Client: The target is a penicillin-binding C-terminal domain-containing protein from an unclassified Elusimicrobiota bacterium, and the binder is an antibody Fv.
Target sequence: MLKLANRKTAPKTAAKTKTTAVLTPDYVVLDYPKNLEPITARHYAVRVGSCDCVGMDLSIDDQPWQPCRWAVGYWWFDWNNFAPGTHQLVARMHKSNGDYVLSKRRRCKVV
Starting binder, heavy then light chain: VH: QVQLQESGPGLVKPSQTLSLTCTVSAYSIISDDQWNWIRQHPGKGLEWIGYIHDEDNISYNPSLKSRVTISRDTSKNQFSLKLSSVTAADTAVYYCARLELKTETYSWGQGTTLTVSS VL: DIQMTQSPSSLSASVGDRVTITCRASQNINKYLAWYQQKPGKVPKPLIYSASTLESGVPSRFSGSGSGTDFTLTISSLQPEDVATYFCHQSGSPRYTFGAGTKLELK

This is the structural model for those sequences.
Amino acid sequence: MLKLANRKTAPKTAAKTKTTAVLTPDYVVLDYPKNLEPITARHYAVRVGSCDCVGMDLSIDDQPWQPCRWAVGYWWFDWNNFAPGTHQLVARMHKSNGDYVLSKRRRCKVV
Amino acid sequence: QVQLQESGPGLVKPSQTLSLTCTVSAYSIISDDQWNWIRQHPGKGLEWIGYIHDEDNISYNPSLKSRVTISRDTSKNQFSLKLSSVTAADTAVYYCARLELKTETYSWGQGTTLTVSS
Amino acid sequence: DIQMTQSPSSLSASVGDRVTITCRASQNINKYLAWYQQKPGKVPKPLIYSASTLESGVPSRFSGSGSGTDFTLTISSLQPEDVATYFCHQSGSPRYTFGAGTKLELK
Repeated sequence: MLKLANRKTAPKTAAKTKTTAVLTPDYVVLDYPKNLEPITARHYAVRVGSCDCVGMDLSIDDQPWQPCRWAVGYWWFDWNNFAPGTHQLVARMHKSNGDYVLSKRRRCKVV
Repeated sequence: QVQLQESGPGLVKPSQTLSLTCTVSAYSIISDDQWNWIRQHPGKGLEWIGYIHDEDNISYNPSLKSRVTISRDTSKNQFSLKLSSVTAADTAVYYCARLELKTETYSWGQGTTLTVSS
Repeated sequence: DIQMTQSPSSLSASVGDRVTITCRASQNINKYLAWYQQKPGKVPKPLIYSASTLESGVPSRFSGSGSGTDFTLTISSLQPEDVATYFCHQSGSPRYTFGAGTKLELK
């Protein structure tokens, strides 16, 4: 049984676009997959939410950073060819001043 | 300028747990930076042990992962290394280091020598 | 894990020689490669970051090049104070790796 988050420019009832940082500093968060989400599909659209930034990378299982693509208020990575078992994801947000910010690690399980 | 100073016992017996502490001055460890431990065996190269960014974002050298714990104490502006079940092979100079984000290069402590007695 | 293969392990050169040291990554690390110089009894000193950008205060005879998997440190004209061990370091993944080092000596 497979249900992935939208893999394209999805209209988001679940997406709370954070286009302005009203009271928050710089942020980067893995929106999908959710913590410990079971993944049963052969592919998954990873979604990263952030404040304004100039780039986004993703590392899965501490593998080399790979770029995410920007679309419709979010950063996306099309993840496929993953082995069964627990996986860890970290996003790296690049700021215009050359600094970067790491997301918290997100765990999920491919079943 | 950030200052880092390692402290620890200097001499440890085989099978014990090494504990080292890095005291950070003139800069807060509550930051976006990564707080690293690196070691260098006598006459040899550098070996990255791991880093802590925060409690949710810790990375370890896979060859040491089963024996290593890195943690921080934000109230003391310190971060620490524990290395369990030490042997003579763990004899080295241990450095703490801050990874600077823009350059991804280290600001190094002075290093502290750990000798595992035989 | 990303392996960094550094060569040569040692070399001897004369003052004024052009010196080239290489590092090869087992996986693509983009430009996330730094070069360090270490003299005996001293902490390592960064020379180059992001593969090719010179650290502040580093003499212009040092240069770096490469991206992806193959990287080179060059000293255009060796000086006596350049005798040291040189290391590369990759941060192209969250698990960092040093090269084994290159010991540079004067002939």
Where does the binder sit?

Consultant: On strand residues such as Trp65, Arg92, Asp99 and Tyr100, and on loops holding Asp62, Lys104 and Arg105. Residues with H: or L: are the binder's, numbered sequentially along each chain; those without a prefix are the target's. Structures and rankings alike are computed, not measured, so real binding may differ from what is described here.

Client: The first variant is H:Q34W/H:E104K. H:Gln34, in CDR-H1, lightly touches Tyr100 and Leu102. H:Glu104, in CDR-H3, forms a salt bridge with Arg92 and hydrogen-bonds to Tyr100. What happens?

Consultant: It ranks far worse, so the starting design remains the template. The model finds no placement it trusts, leaving no new contacts to read. A likely factor is charge: H:Lys104 would put a positive group near the positive Arg92.

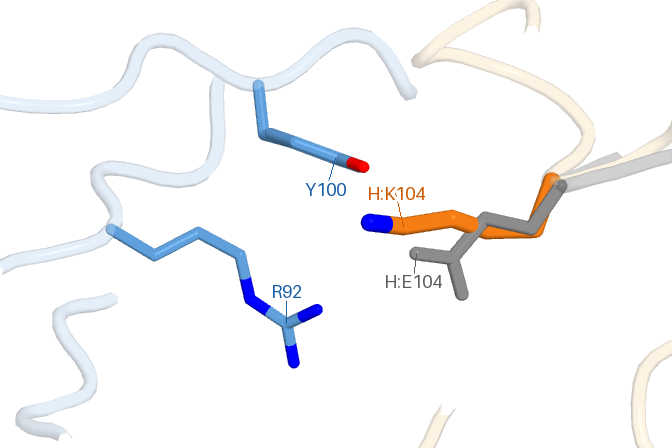
H:E104K laid onto the earlier design's pose, near Arg92 and Tyr100; the old side chain is gray, the new one orange and the target blue. Throughout, dashed lines are the polar contacts of just the one model drawn; some don't hold up in repeat predictions, and the text doesn't count them.

Client: Next is H:N57Q/L:Y96D. The side chain of H:Asn57, in CDR-H2, hydrogen-bonds to the backbone of Ser103, while L:Tyr96, in CDR-L3, grazes Tyr100.

Consultant: This variant is much less likely to bind, by the model, and the template stays. Again no reliable pose emerges. Gln is longer than Asn and may not fit the same spot, but the two mutations are not separated.

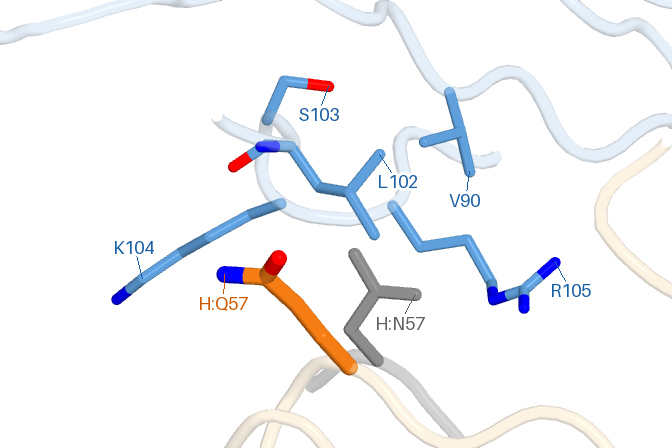
H:N57Q near Val90, Leu102, Ser103, Lys104 and Arg105.

Client: And H:I58Y/L:R95D? H:Ile58, in CDR-H2, makes a backbone hydrogen bond to Arg105. L:Arg95, in CDR-L3, packs against Asp62 and forms a salt bridge with it.

Consultant: The pair is predicted to destabilize the complex severely, so the template is unchanged. No dependable interface is modelled. L:Asp95 would replace an attraction to Asp62 with a repulsion, a plausible part of the loss.

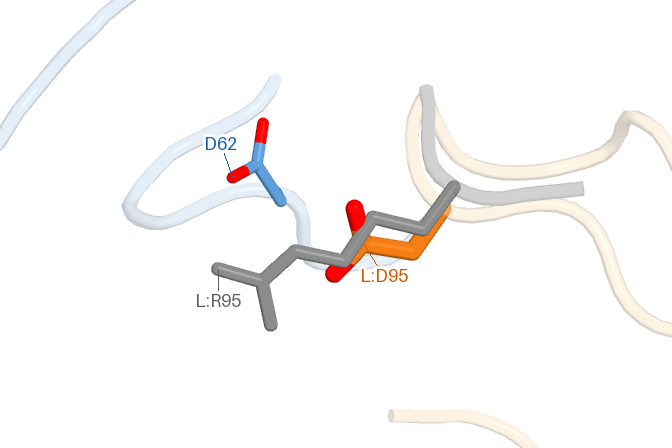
L:R95D beside Asp62.

Client: Then H:Q34P/H:L101T. H:Gln34 still only grazes Tyr100 and Leu102; H:Leu101, in CDR-H3, packs on Tyr100.

Consultant: It ranks far better and becomes the template. H:Thr101 keeps the packing on Tyr100 and adds a hydrogen bond to Asp99, while H:Pro34 touches much what H:Gln34 did. Elsewhere, H:Asp32 now packs on Val101, H:His53 packs on Leu102 and H:Tyr51 hydrogen-bonds to Arg105, though the H:Ile58 backbone bond goes. The polar Thr probably suits the edge beside Asp99, but the gain belongs to the pair.

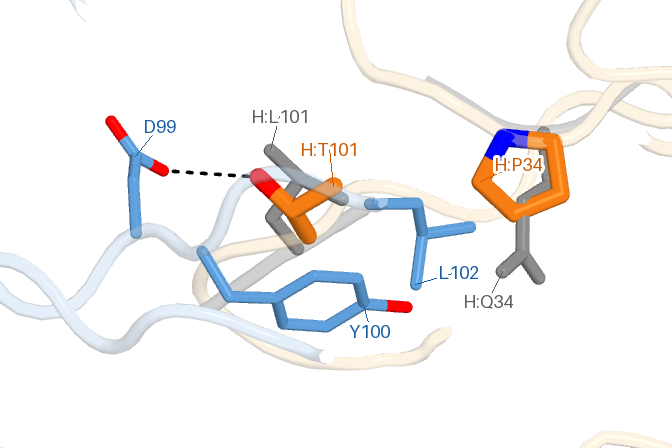
H:L101T and H:Q34P near Asp99, Tyr100 and Leu102.

Client: On that template, H:D32N/H:E55D. H:Asp32, in CDR-H1, packs on Val101; H:Glu55, in CDR-H2, has no steady contact.

Consultant: This one is expected to be a stronger binder and becomes the template. H:Asn32 keeps the packing on Val101, and H:Asp55 still touches nothing steadily. Removing a charge beside a nonpolar Val may help, but the contacts barely change and cannot settle it.

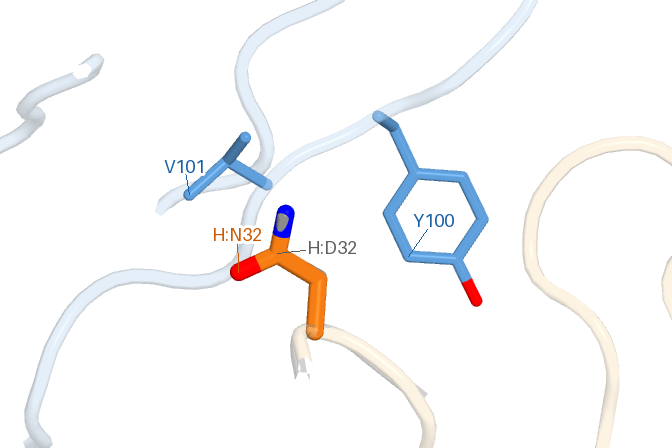
H:D32N near Tyr100 and Val101.

Client: What about H:K102R/L:P94S? H:Lys102, in CDR-H3, packs on Asp99. L:Pro94, in CDR-L3, packs on Ser59, Asp62 and Trp65.

Consultant: It ranks far worse, and the template holds. H:Arg102 gains a salt bridge with Asp99, and L:Ser94 hydrogen-bonds to Asp62 and Arg105. Yet the L:Pro94 packing disappears, as do heavy-chain contacts with Arg105 from H:Tyr51 and H:Asn57. Small, polar Ser probably cannot replace Pro's nonpolar surface against Trp65.

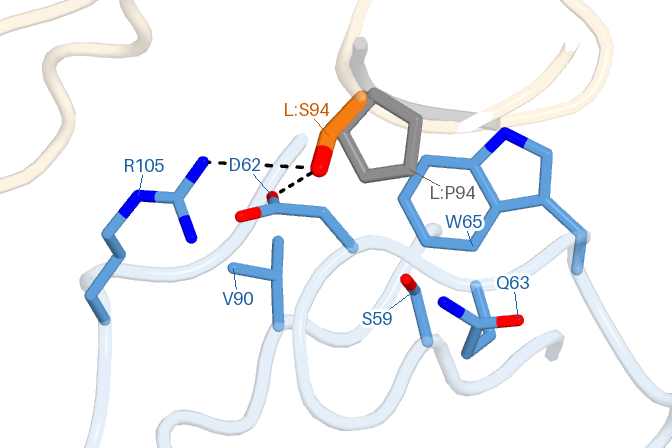
L:P94S near Ser59, Asp62, Gln63, Trp65, Val90 and Arg105.

Client: Now H:N32L/L:Y32L/L:R95S. H:Asn32 packs on Val101; L:Tyr32, in CDR-L1, packs on and hydrogen-bonds to Arg92; L:Arg95 holds its salt bridge with Asp62.

Consultant: The triple variant is far less likely to bind, by the model, so nothing carries forward. No trustworthy pose is found. L:Leu32 offers Arg92 neither an aromatic ring nor a hydrogen bond, which may matter, though three mutations share the result.

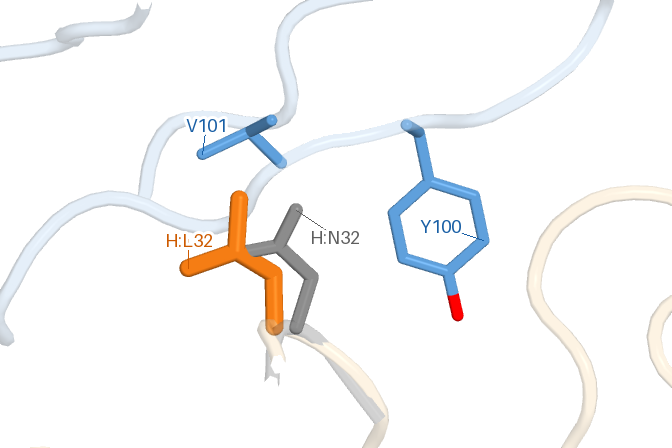
H:N32L near Tyr100 and Val101.

Client: H:T101Y/L:Y32T comes next. H:Thr101 hydrogen-bonds to Asp99 and packs on Tyr100, and L:Tyr32 makes the same Arg92 contacts as before.

Consultant: It is predicted to destabilize the complex strongly; the template stays. The interface cannot be placed with confidence. Tyr is much larger than Thr and may crowd position 101, while L:Thr32 removes the ring facing Arg92.

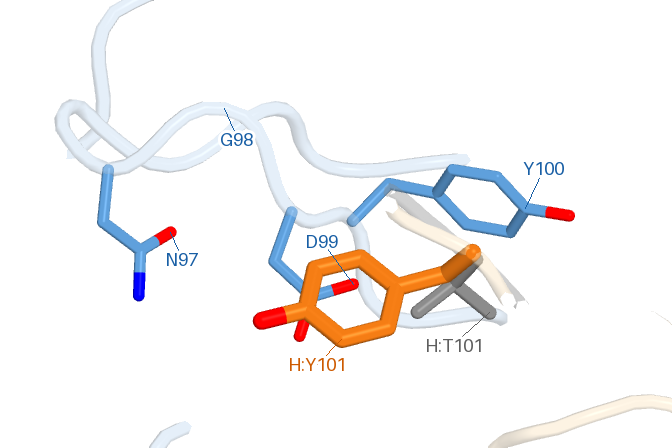
H:T101Y laid onto the earlier design's pose, near Asn97, Gly98, Asp99 and Tyr100.

Client: Consider H:H53F/H:S59G/L:Y32N. In CDR-H2, H:His53 packs on Leu102 and H:Ser59 grazes Asp62 and Arg105. L:Tyr32 is on Arg92.

Consultant: This ranks far worse and is not kept. The whole pose shifts: H:Phe53 packs on Tyr74 and Trp76, L:Asn32 hydrogen-bonds to the backbone of Trp70, and H:Gly59 has no steady contact. Losing L:Tyr32's aromatic hold on Arg92 may contribute, but the trio cannot be untangled.

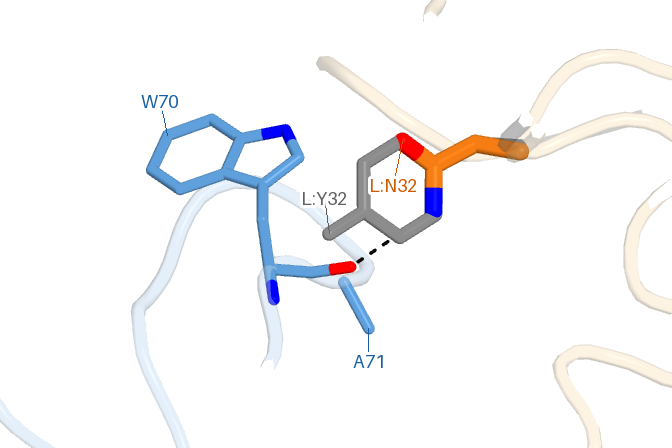
L:Y32N near Trp70 and Ala71, with the old binder laid onto the new pose.

Client: How does H:S59T/H:T101L/L:R95Y do? H:Ser59 grazes Asp62 and Arg105, H:Thr101 bonds to Asp99, and L:Arg95 pairs with Asp62.

Consultant: It is expected to be a weaker binder, so the template remains. H:Thr59 gains a hydrogen bond to Arg105, H:Leu101 packs on Asp99 and Tyr100 without the hydrogen bond, and L:Tyr95 packs on Asp62 without the salt bridge. H:Asp54 also loses its salt bridge with Lys104. The lost polar contacts probably outweigh the gain.

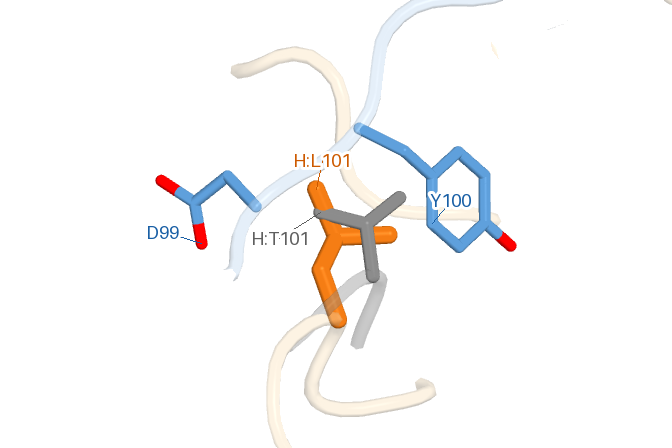
H:T101L near Asp99 and Tyr100.

Client: And H:T101A/L:Y32F, with H:Thr101 on Asp99 and Tyr100 and L:Tyr32 on Arg92?

Consultant: It ranks worse, leaving the template in place. H:Ala101 packs only on Asp99. L:Phe32 packs on Arg92 and Tyr100 but has no hydroxyl, so its hydrogen bond to Arg92 is gone. Each mutation removes a contact, and either could account for the drop.

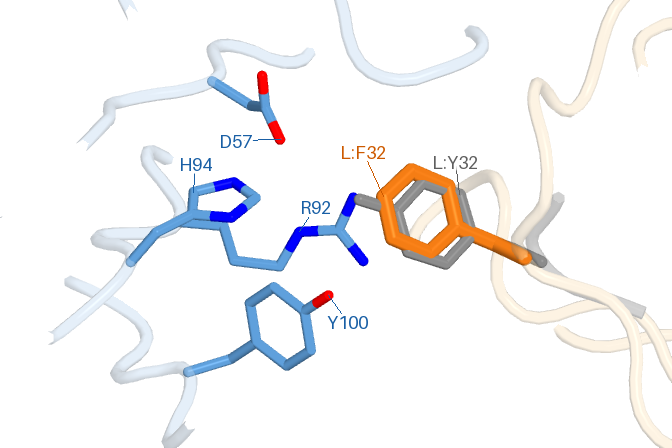
L:Y32F near Asp57, Arg92, His94 and Tyr100.

Client: Next, H:T101K/L:S93V/L:Y96T. H:Thr101 contacts Asp99 and Tyr100; L:Ser93, in CDR-L3, grazes Asp62 through Trp65; L:Tyr96 grazes Tyr100.

Consultant: The model makes it much less likely to bind, and the template stands. No pose is reliable enough to show new contacts. Long, flexible Lys may fit poorly where compact Thr sits, but that is only one of three changes.

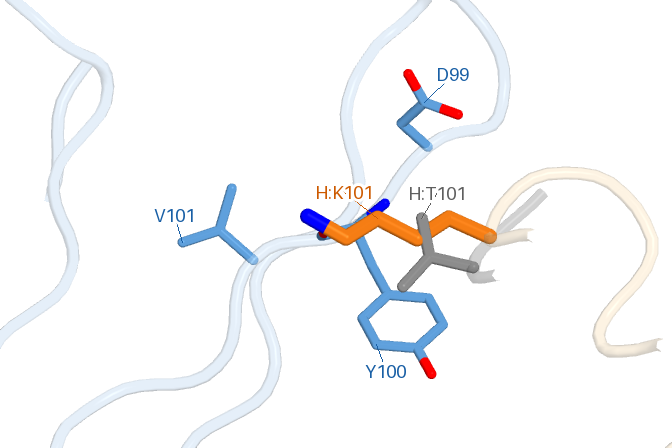
H:T101K near Asp99, Tyr100 and Val101.

Client: H:I58T/H:T101S/H:Y106F looks gentler. H:Ile58 grazes Arg105, H:Thr101 has its usual contacts, and H:Tyr106, in CDR-H3, has no steady one.

Consultant: Even so, it ranks worse and is set aside. H:Ser101 keeps both the hydrogen bond to Asp99 and the packing on Tyr100, H:Thr58 makes a backbone hydrogen bond to Arg105, and H:Phe106 stays out of contact. L:Tyr32 loses its packing on Arg92, but the contacts do not clearly explain the decline.

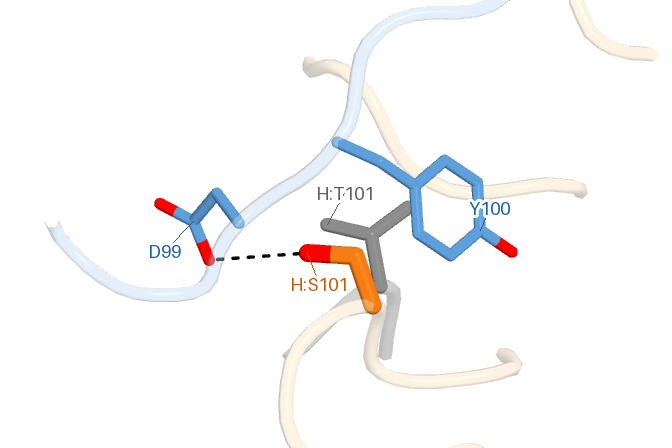
H:T101S near Asp99 and Tyr100.

Client: What of H:P34Q/L:R95S/L:Y96F? H:Pro34 grazes Tyr100 and Leu102, L:Arg95 holds Asp62 by a salt bridge, and L:Tyr96 grazes Tyr100.

Consultant: This variant is predicted to stabilize the complex and becomes the template. H:Gln34 now hydrogen-bonds to Tyr100 and packs on it and Leu102, and H:Glu104 regains its hydrogen bond to Tyr100. L:Ser95 only grazes Asp62, L:Phe96 has no steady contact, and H:Asp54 loses its salt bridge with Lys104. Gln's polar side chain probably helps at Tyr100, though the three mutations are not separated.

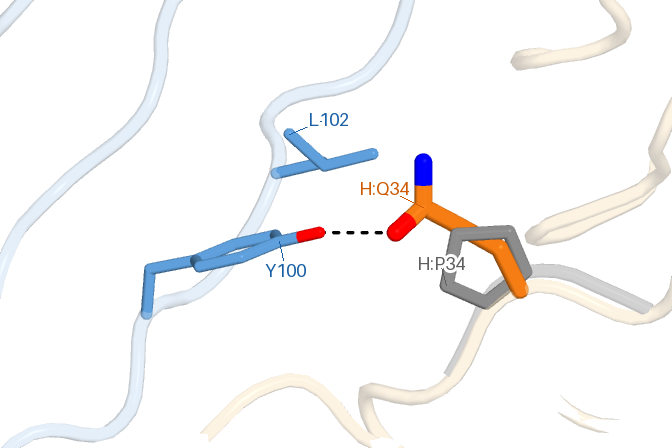
H:P34Q near Tyr100 and Leu102.

Client: Then H:T101V/H:E104D. H:Thr101 bonds to Asp99 and packs on Tyr100; H:Glu104 bridges to Arg92 and bonds to Tyr100.

Consultant: It ranks about level with the template, which is retained. H:Val101 packs on Asp99 and Tyr100 without the hydrogen bond. H:Asp104 keeps its Tyr100 contacts but loses the salt bridge, perhaps because Asp is shorter than Glu.

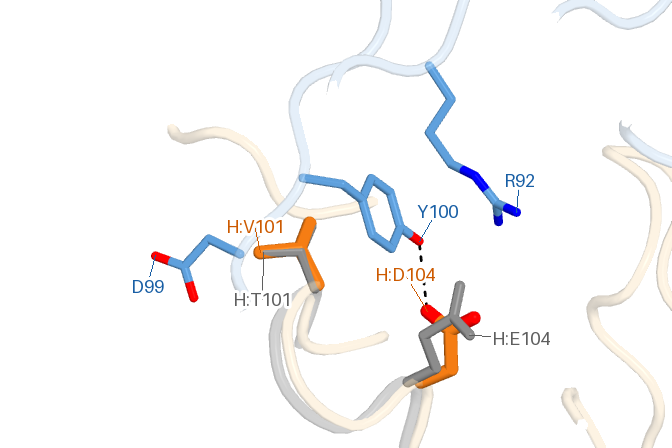
H:T101V and H:E104D near Arg92, Asp99 and Tyr100.

Client: Which design ends up best overall?

Consultant: The template from H:P34Q/L:R95S/L:Y96F, which ranks far better than the start. It differs there by H:D32N, H:E55D, H:L101T, L:R95S and L:Y96F; H:34 is Gln again.
Final binder: VH: QVQLQESGPGLVKPSQTLSLTCTVSAYSIISNDQWNWIRQHPGKGLEWIGYIHDDDNISYNPSLKSRVTISRDTSKNQFSLKLSSVTAADTAVYYCARLETKTETYSWGQGTTLTVSS VL: DIQMTQSPSSLSASVGDRVTITCRASQNINKYLAWYQQKPGKVPKPLIYSASTLESGVPSRFSGSGSGTDFTLTISSLQPEDVATYFCHQSGSPSFTFGAGTKLELK

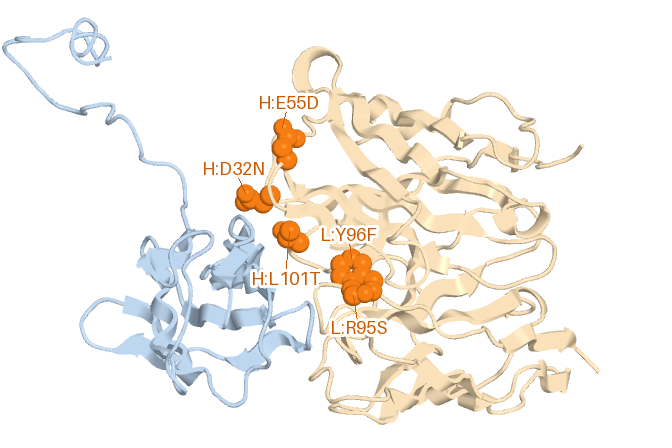
The whole final complex, target pale blue and binder pale orange, with the side chains that differ from the start as orange spheres.

Client: So what does this target want from a binder?

Consultant: The predictions favor a compact side chain at H:101, against Asp99 and Tyr100. Thr is the best seen and Val comes out level beside H:E104D, so the hydrogen bond to Asp99 does not look essential. Leu, Ala and Ser sit in worse variants, Tyr and Lys in far worse ones. At H:104 they favor an acid facing Arg92 and Tyr100, and Lys is best avoided.

At L:32, Tyr is favored for its ring and its hydrogen bond to Arg92: Phe appears in a worse variant, Leu, Thr and Asn in far worse ones. L:Pro94 supplies nonpolar packing near Trp65, and Ser looks risky. Gln suits H:34 in the final design, where it reaches Tyr100, while H:Asn32 sits well by Val101. H:Asn57 and H:Asp56 serve the Ser103 to Arg105 loop, and lengthening H:Asn57 to Gln looks unwise.

L:95 is more forgiving. Ser occurs in both a far worse variant and the best one, so the salt bridge to Asp62 seems dispensable, but Asp there risks repulsion. Most of these mutations are tested in company, so each lesson is a lean, not a proof.